Let's begin with a proline. It sits in a loop of our target, a bacterial SRPBCC family protein, with a helix offering alanine and leucine on one side and strands carrying charged side chains on the other.

Here is the target: MKTFDVQSVSIDKAAAAVFDFVSKPANLPKWTNAFERADDETADLVTPNGVAPIKLNTVTDADRGTVDWYMTFPDGSEGVSFSRVTPNGDNGAVYSFVLMAPPVPLEALEGTLSAQMELLANELISLKGQLEA

And here is our starting minibinder, 93 residues long: MIRIVLKLRGKWFYIVEEDGEVEIEEISDEEAFELIEEFFEERGRDWVSSSKSEGNYGLSEEEVDELGLEEALRRIARRIAAKIRLYREAFER

Folding the sequences together gives this model.
């Protein structure tokens, strides 16, 4: 059973601009389906049953281009997502995203991860579109 | 029907979105906390945003100023509803 997914998108925008955009929690709602609100300490996570408040720790490294998210859900369980902005010439970047299996019961894992993988693909397309506009 | 309780620009709002139609009511802090508690207790209903932090919900202060508070809230509510519905569809597949 797959416990992770890795997706990427090429963006015709300089890596620094892509990093600046994705590294700010307040921008998460602009391109993600997963978050409707986020700041330096918390976020509102979209679920099929509604929006749930979570703790969100955004860890960035501008030199490496990494933006990582550490989440604490209402039931105390934890989740992570990892991402990196890699230069692709002077005016381009590759944004890669590692989606880790969510902390759900085993019987729900495959369906939940599958839904999140579909949403992630759409989120990356949205990110590309917004940054290239 | 999706019900939303959120705080924007220091004010609490109760918002109902159904089939693209949005109704907005400004409410007191006490009313907001009561609604949030009530919604958490009612299993099987559409979940309410219960952010304790005032956020911008993907809009800058300038964007809220340009749209006006009511239009900003309508845009936020429609986006929340769309995100929930999209996730439901992906999960059900």
């Amino acid at each position: 059973m797959k416990t992770f997914d890795v997706q990427s998108v090429s963006i015709d925008k300089a890596a620094a601009a892509v990093f600046d955009f994705v590294s700010k929690p307040a921008n998460l709602p602009k391109w993600t389906n997963a978050f409707e609100r986020a700041d330096d300490e918390t976020a509102d996570l979209v679920t099929p049953n509604g929006v749930a408040p979570i703790k969100l720790n955004t860890v960035t490294d501008a030199d490496r281009g990494t933006v990582d998210w550490y989440m604490t859900f209402p039931d105390g369980s934890e989740g992570v997502s990892f991402s990196r902005v890699t230069p692709n010439g002077d005016n381009g970047a590759v944004y890669s995203f590692v989606l880790m299996a969510p902390p759900v019961p085993l019987e729900a894992l495959e369906g939940t991860l599958s839904a999140q993988m579909e949403l992630l693909a759409n989120e990356l397309i949205s990110l590309k579109g917004q940054l290239e506009a | 029907m999706i019900r939303i309780v959120l705080k924007l620009r220091g004010k609490w709002f109760y918002i109902v979105e159904e089939d693209g139609e949005v109704e907005i009511e400004e409410i007191s802090d006490e009313e907001a906390f009561e609604l949030i508690e009530e919604f958490f207790e009612e299993r099987g209903r559409d979940w309410v945003s219960s952010s304790k932090s005032e956020g911008n919900y993907g809009l800058s202060e300038e964007e809220v100023d340009e749209l006006g508070l009511e239009e900003a809230l309508r845009r936020i509510a429609r986006r929340i509803a769309a995100k929930i519905r999209l996730y439901r569809e992906a999960f059900e597949r």

The binder's third helix lies across the site, with Y87 and F91 against that proline, the target's P48. Its fourth strand and flanking loops meet the target's R37, D44 and V51. Every structure and change in binding here is a computational prediction, not an experimental observation.

## Step 1: Along the third helix

We swap I to N at position 80, K to T at 83, A to L at 90 and R to D at 93. Computed binding goes down sharply. The binder's K83 had hydrogen bonds to the target backbone at P29, T32 and F35, which threonine is probably too short to make, and aspartate reverses a charge that paired with the target's E118. With no reliable pose, these remain inferences.

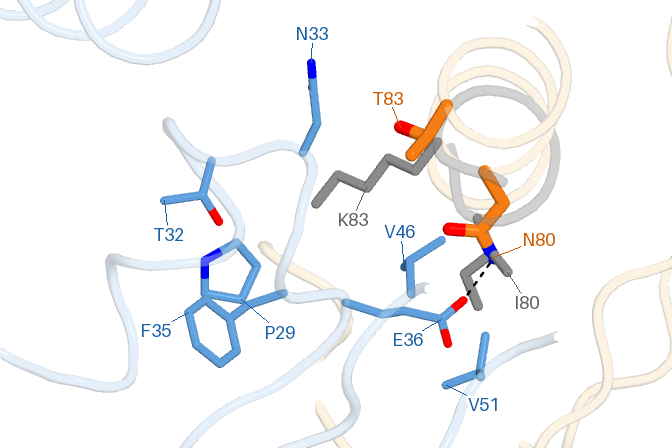
K to T at 83 and I to N at 80 near target P29, T32, F35 and E36, with old side chains gray, new ones orange and target residues blue. Throughout, dashed lines are the polar contacts of just the one model drawn; the text follows the consensus of the predictions, so the two can differ.

## Step 2: Two loops and the helix

From the start again, we try V to N at position 48, S to A at 53, E to D at 54 and I to Q at 80. Computed binding goes up a long way, making this the running best. The binder's V48 only grazed the target's V51, whereas N48 forms a backbone-to-backbone hydrogen bond with it. Perhaps asparagine favors a loop shape that permits this pairing. Binder residues 53 and 54 remain peripheral, and Q80 still rests on the target's E36, but no swap can be credited alone.

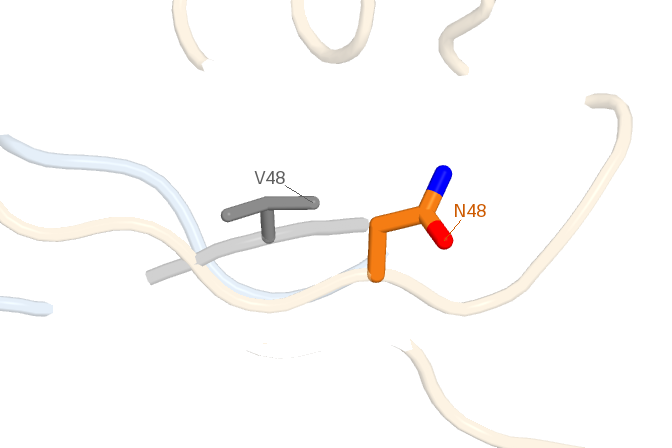
V to N at 48, with the old binder laid onto the new pose.

## Step 3: Aromatic side chains

Next come Y to I at position 57, L to F at 86, Y to R at 87 and F to I at 91. Computed binding drops steeply, and the binder cannot be confidently placed. Its rings at 87 and 91 covered the target's P48 and the adjacent helix, a largely nonpolar surface that probably suits arginine poorly.

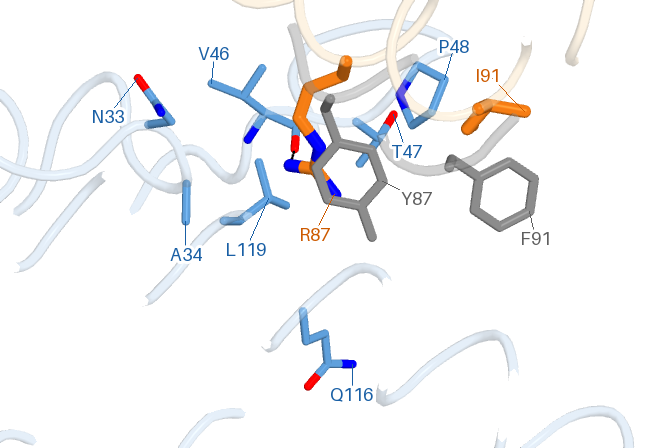
Y to R at 87 and F to I at 91 near target V46, P48 and L119.

## Step 4: Branched side chains

With A to I at position 53 and I to V at 84, computed binding goes far down. No dependable pose emerges. Valine may fall short of the target's V51, which the binder's I84 touched, or the added bulk at 53 may crowd the target's R37.

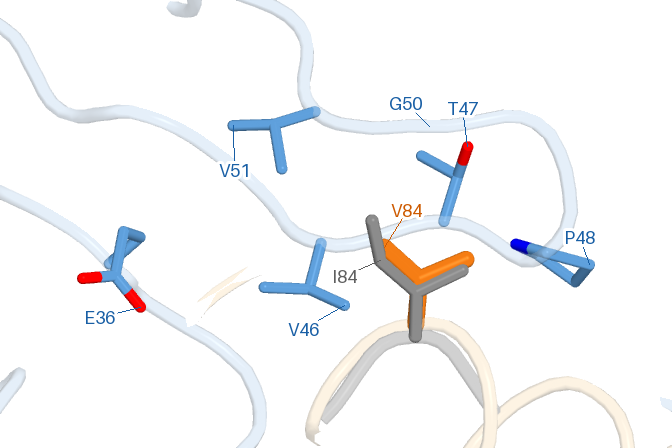
I to V at 84 near target V46, G50 and V51.

## Step 5: Either side of the strand

We swap W to F at position 47, N to I at 48, K to V at 52 and Y to Q at 57. Computed binding falls heavily. The binder's W47 lay against the target's T47, P48 and G50, while the smaller ring only brushes N49. The backbone bond to the target's V51 also disappears, suggesting a looser hold on this loop.

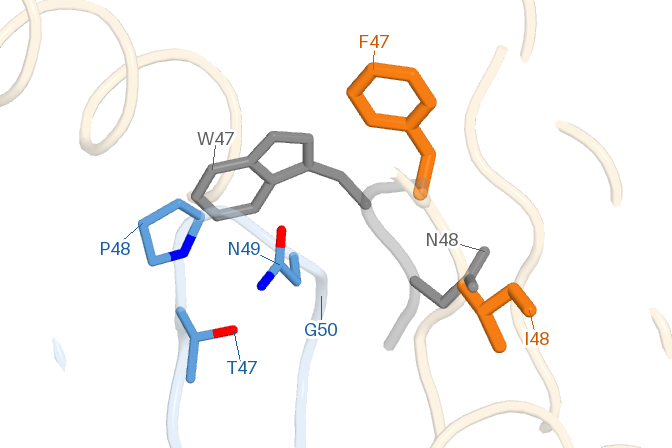
W to F at 47 and N to I at 48 beside target T47 through G50.

## Step 6: Two charged residues

Now take D to W at position 54 and K to M at 83. Computed binding goes down greatly, with no trustworthy pose. Methionine has much of lysine's length but cannot donate its hydrogen bonds to the target backbone. That is a plausible cause, although the bulky tryptophan could contribute.

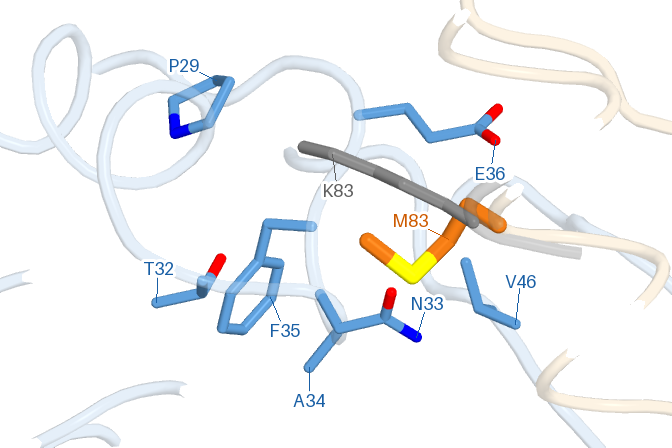
K to M at 83, laid onto the earlier pose, near target P29, T32 and F35.

## Step 7: Strand and loop

The swaps are S to H at position 50 and Y to M at 57, and computed binding plunges. The binder's S50 paired with the backbone of the target's V51, and its Y57 leaned on the target's R37. Either contact may suffer, but the new placement is too uncertain to tell.

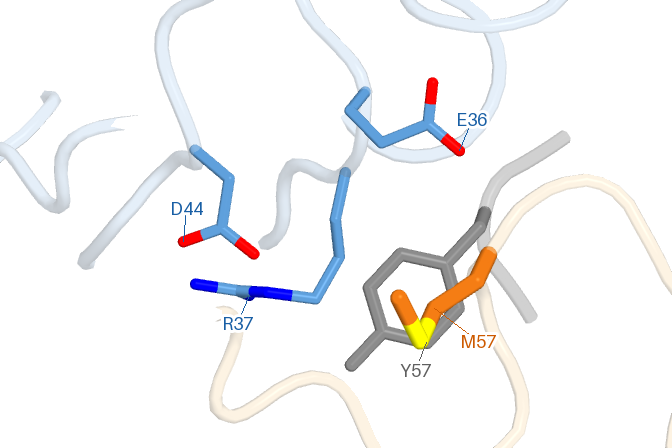
Y to M at 57 near target E36, R37 and D44.

## Step 8: Across the interface

We combine W to K at position 47, S to L at 50, K to V at 52 and K to H at 83. Down goes computed binding, by a wide margin and without a credible pose. We have removed tryptophan's broad face from the target loop, and histidine probably cannot reach all the backbone oxygens that lysine did.

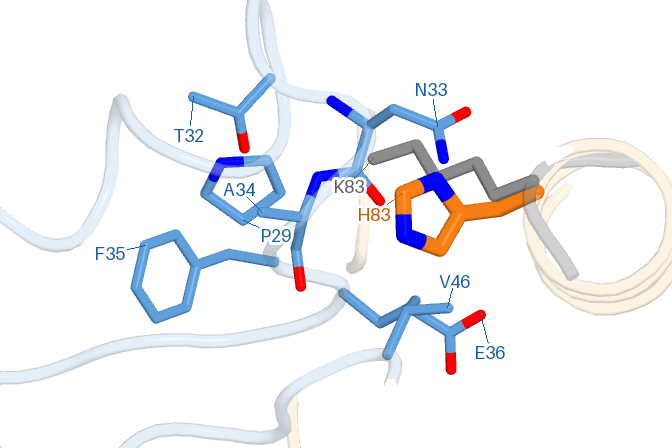
K to H at 83, laid onto the earlier pose, near target P29, T32 and F35.

## Step 9: Small residues and a glutamate

What about N to S at position 48, S to A at 49, L to A at 86 and A to E at 90? Computed binding holds about level, and we keep the running best. Serine preserves the backbone bond to the target's V51. The design seems to tolerate losing a hydrogen bond to the target's E36 and a salt bridge to its E118, even with a like charge now beside E118.

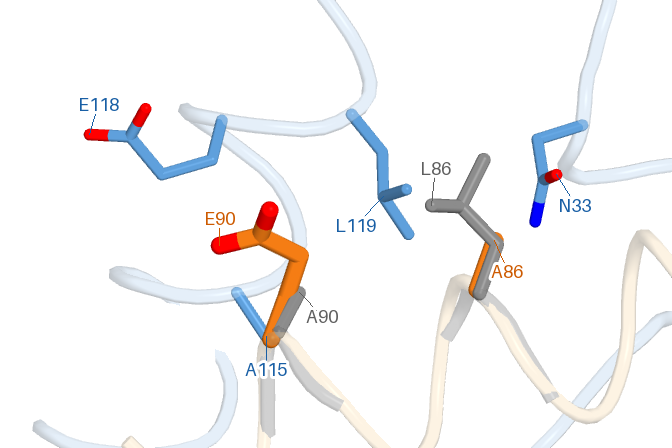
A to E at 90 and L to A at 86 near target N33, A115, E118 and L119.

## Step 10: Charges and leucines

We try G to K at position 44, S to L at 50, R to E at 79 and F to L at 91. Computed binding goes down, and the pose moves. The binder's L91 still meets the target's P48 but trades G111 and T112 for A115. At binder position 79, a hydrogen bond to the target backbone gives way to likely repulsion from the target's E36.

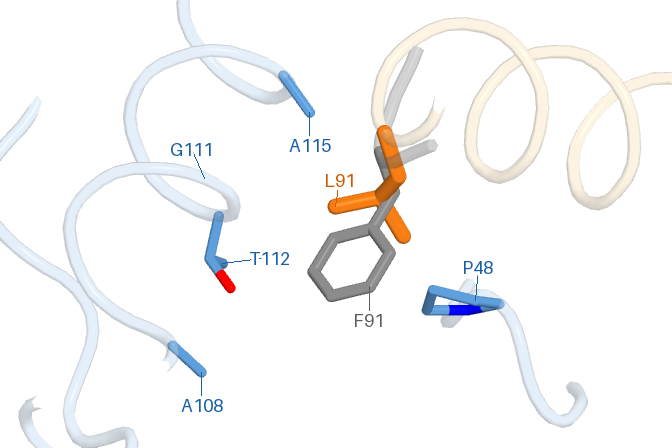
F to L at 91 near target P48, G111, T112 and A115.

## Step 11: Around the fourth strand

Here we swap W to F at position 47, S to V at 50, A to S at 53 and Y to R at 57. The fall in computed binding is large. Phenylalanine again leaves the target's T47 and P48, valine loses a backbone bond, and arginine brings positive charge beside the target's R37. A new hydrogen bond from the binder's S53 apparently cannot compensate.

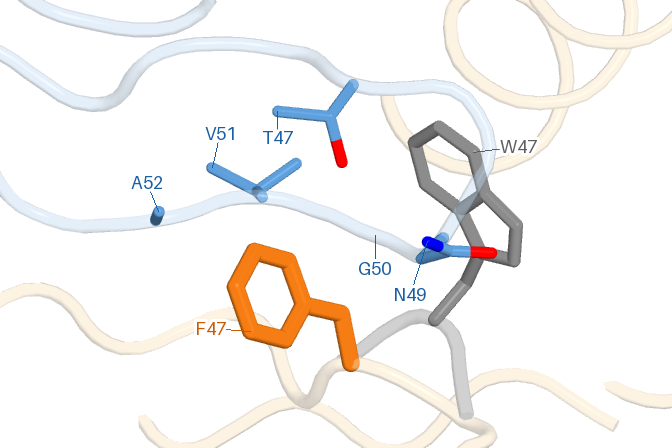
W to F at 47 near target T47, N49 and G50, with the old binder laid onto the new pose.

## Step 12: Neighbors on the helix

We make L to R at position 86 and Y to F at 87. Computed binding goes up, and both swaps join the running best. The binder's R86 exchanges packing on the target's L119 for a hydrogen bond to its N33. Phenylalanine keeps tyrosine's contacts with the target's V46, T47, P48, A115 and L119, so the hydroxyl looks dispensable on this mostly nonpolar patch. Either swap, or both, could explain the gain.

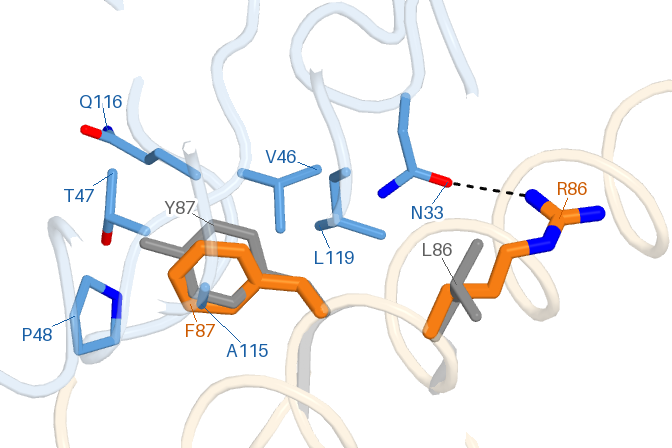
Y to F at 87 and L to R at 86 near target N33, V46, P48 and L119.

## Step 13: A glycine and the helix

Next are G to L at position 44, R to H at 79, R to E at 86 and F to L at 91. Computed binding sinks a long way, and the binder repositions. Glutamate still bonds to the target's N33, but histidine gives up arginine's backbone bonds to the target's P29 and K30, and leucine again leaves its G111 and T112.

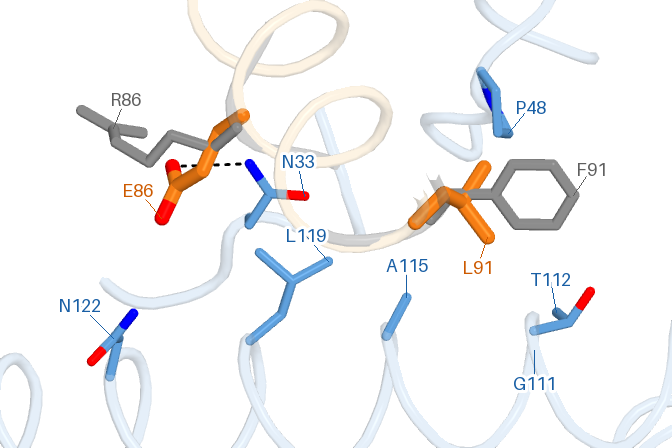
F to L at 91 and R to E at 86 near target N33, P48, G111 and T112.

## Step 14: Glycines and basic residues

With K to M at position 52, G to Q at 55, G to W at 58 and R to N at 79, computed binding goes down markedly. Lacking a convincing pose, we can only suspect that replacing glycines strains the binder's loop, or that asparagine cannot reach the target's P29 and K30.

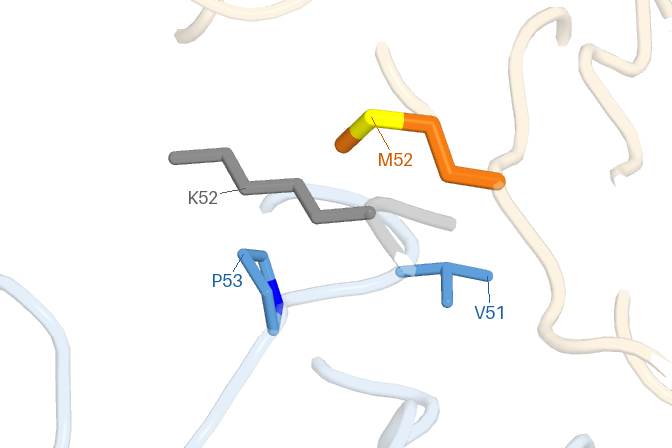
K to M at 52, laid onto the earlier pose, near target V51 and P53.

## Step 15: Adjacent serines

We swap G to K at position 44, S to L at 50, S to T at 51 and Q to I at 80. Computed binding drops sharply. The binder's S51 hydrogen-bonded to the target's R37 and D44; in the altered pose, neither new strand residue holds a steady contact. Threonine keeps a hydroxyl, so the trouble may be added bulk along the strand.

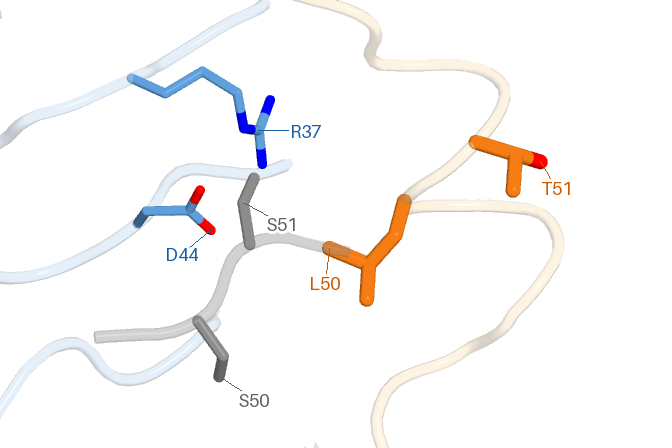
S to L at 50 and S to T at 51 near target R37 and D44, with the old binder laid onto the new pose.

## Step 16: The loop before the strand

Consider G to S at position 44 and N to D at 48. Computed binding goes far down. The binder shifts, D48 loses the backbone bond to the target's V51, and tryptophan comes off the target's T47 and P48. Aspartate is nearly asparagine's shape, so its charge may be responsible, though losing glycine could also reshape the loop.

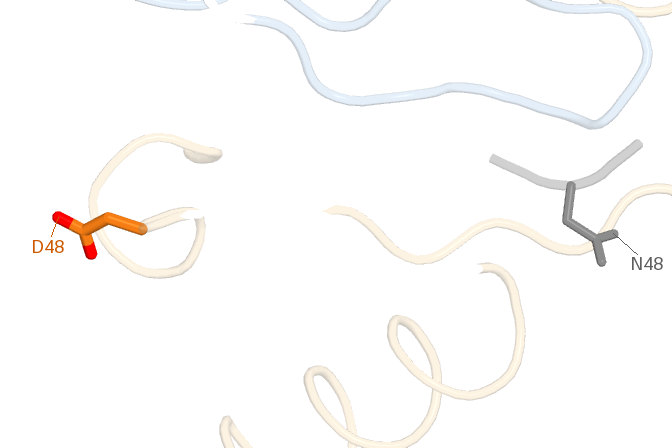
N to D at 48, with the old binder laid onto the new pose.

## Step 17: Two arginines

We swap R to S at position 43 and R to Y at 79, and computed binding falls steeply. The first arginine touched the target's N49, and the second bonded to its backbone at P29 and K30. The replacements may not reproduce those contacts, but there is no reliable pose to check.

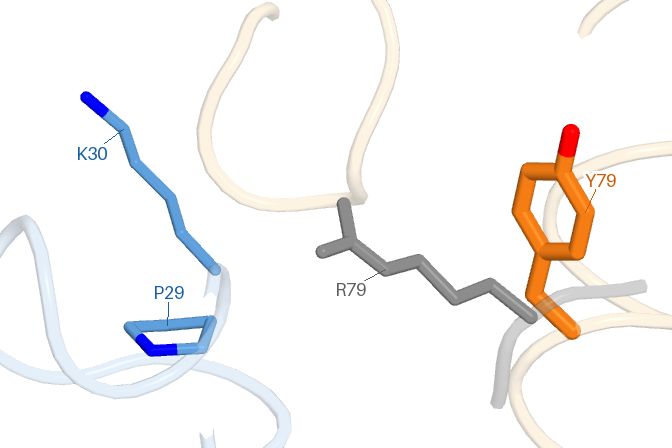
R to Y at 79 near target P29 and K30.

## What this target wants

The overall best carries the swaps from steps 2 and 12, with computed binding far above the start: MIRIVLKLRGKWFYIVEEDGEVEIEEISDEEAFELIEEFFEERGRDWNSSSKADGNYGLSEEEVDELGLEEALRRIARRQAAKIRRFREAFER

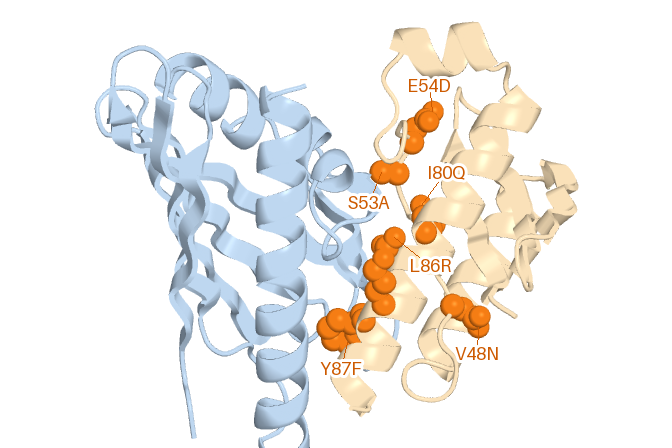
The final complex, with the target pale blue, the binder pale orange and side chains that differ from the start as orange spheres.

Because swaps always come in groups, our lessons about single positions are inferences. The predictions favor aromatic rings around the target's P48: tryptophan at binder position 47 and phenylalanine at 87 and 91. They favor long hydrogen-bond donors, the binder's R79, K83 and R86, facing the target's stretch from P29 to F35. They also favor backbone pairing with the target's V51, with neutral asparagine or serine at binder position 48 and I84 packed nearby, along with small serines at 50 and 51 and tyrosine at 57 against the target's R37.

Binder positions 49 and 90 look more forgiving. What the predictions discourage is shrinking the rings, replacing the donors at 79 and 83, crowding the strand, or putting like charges beside the target's E36 and R37.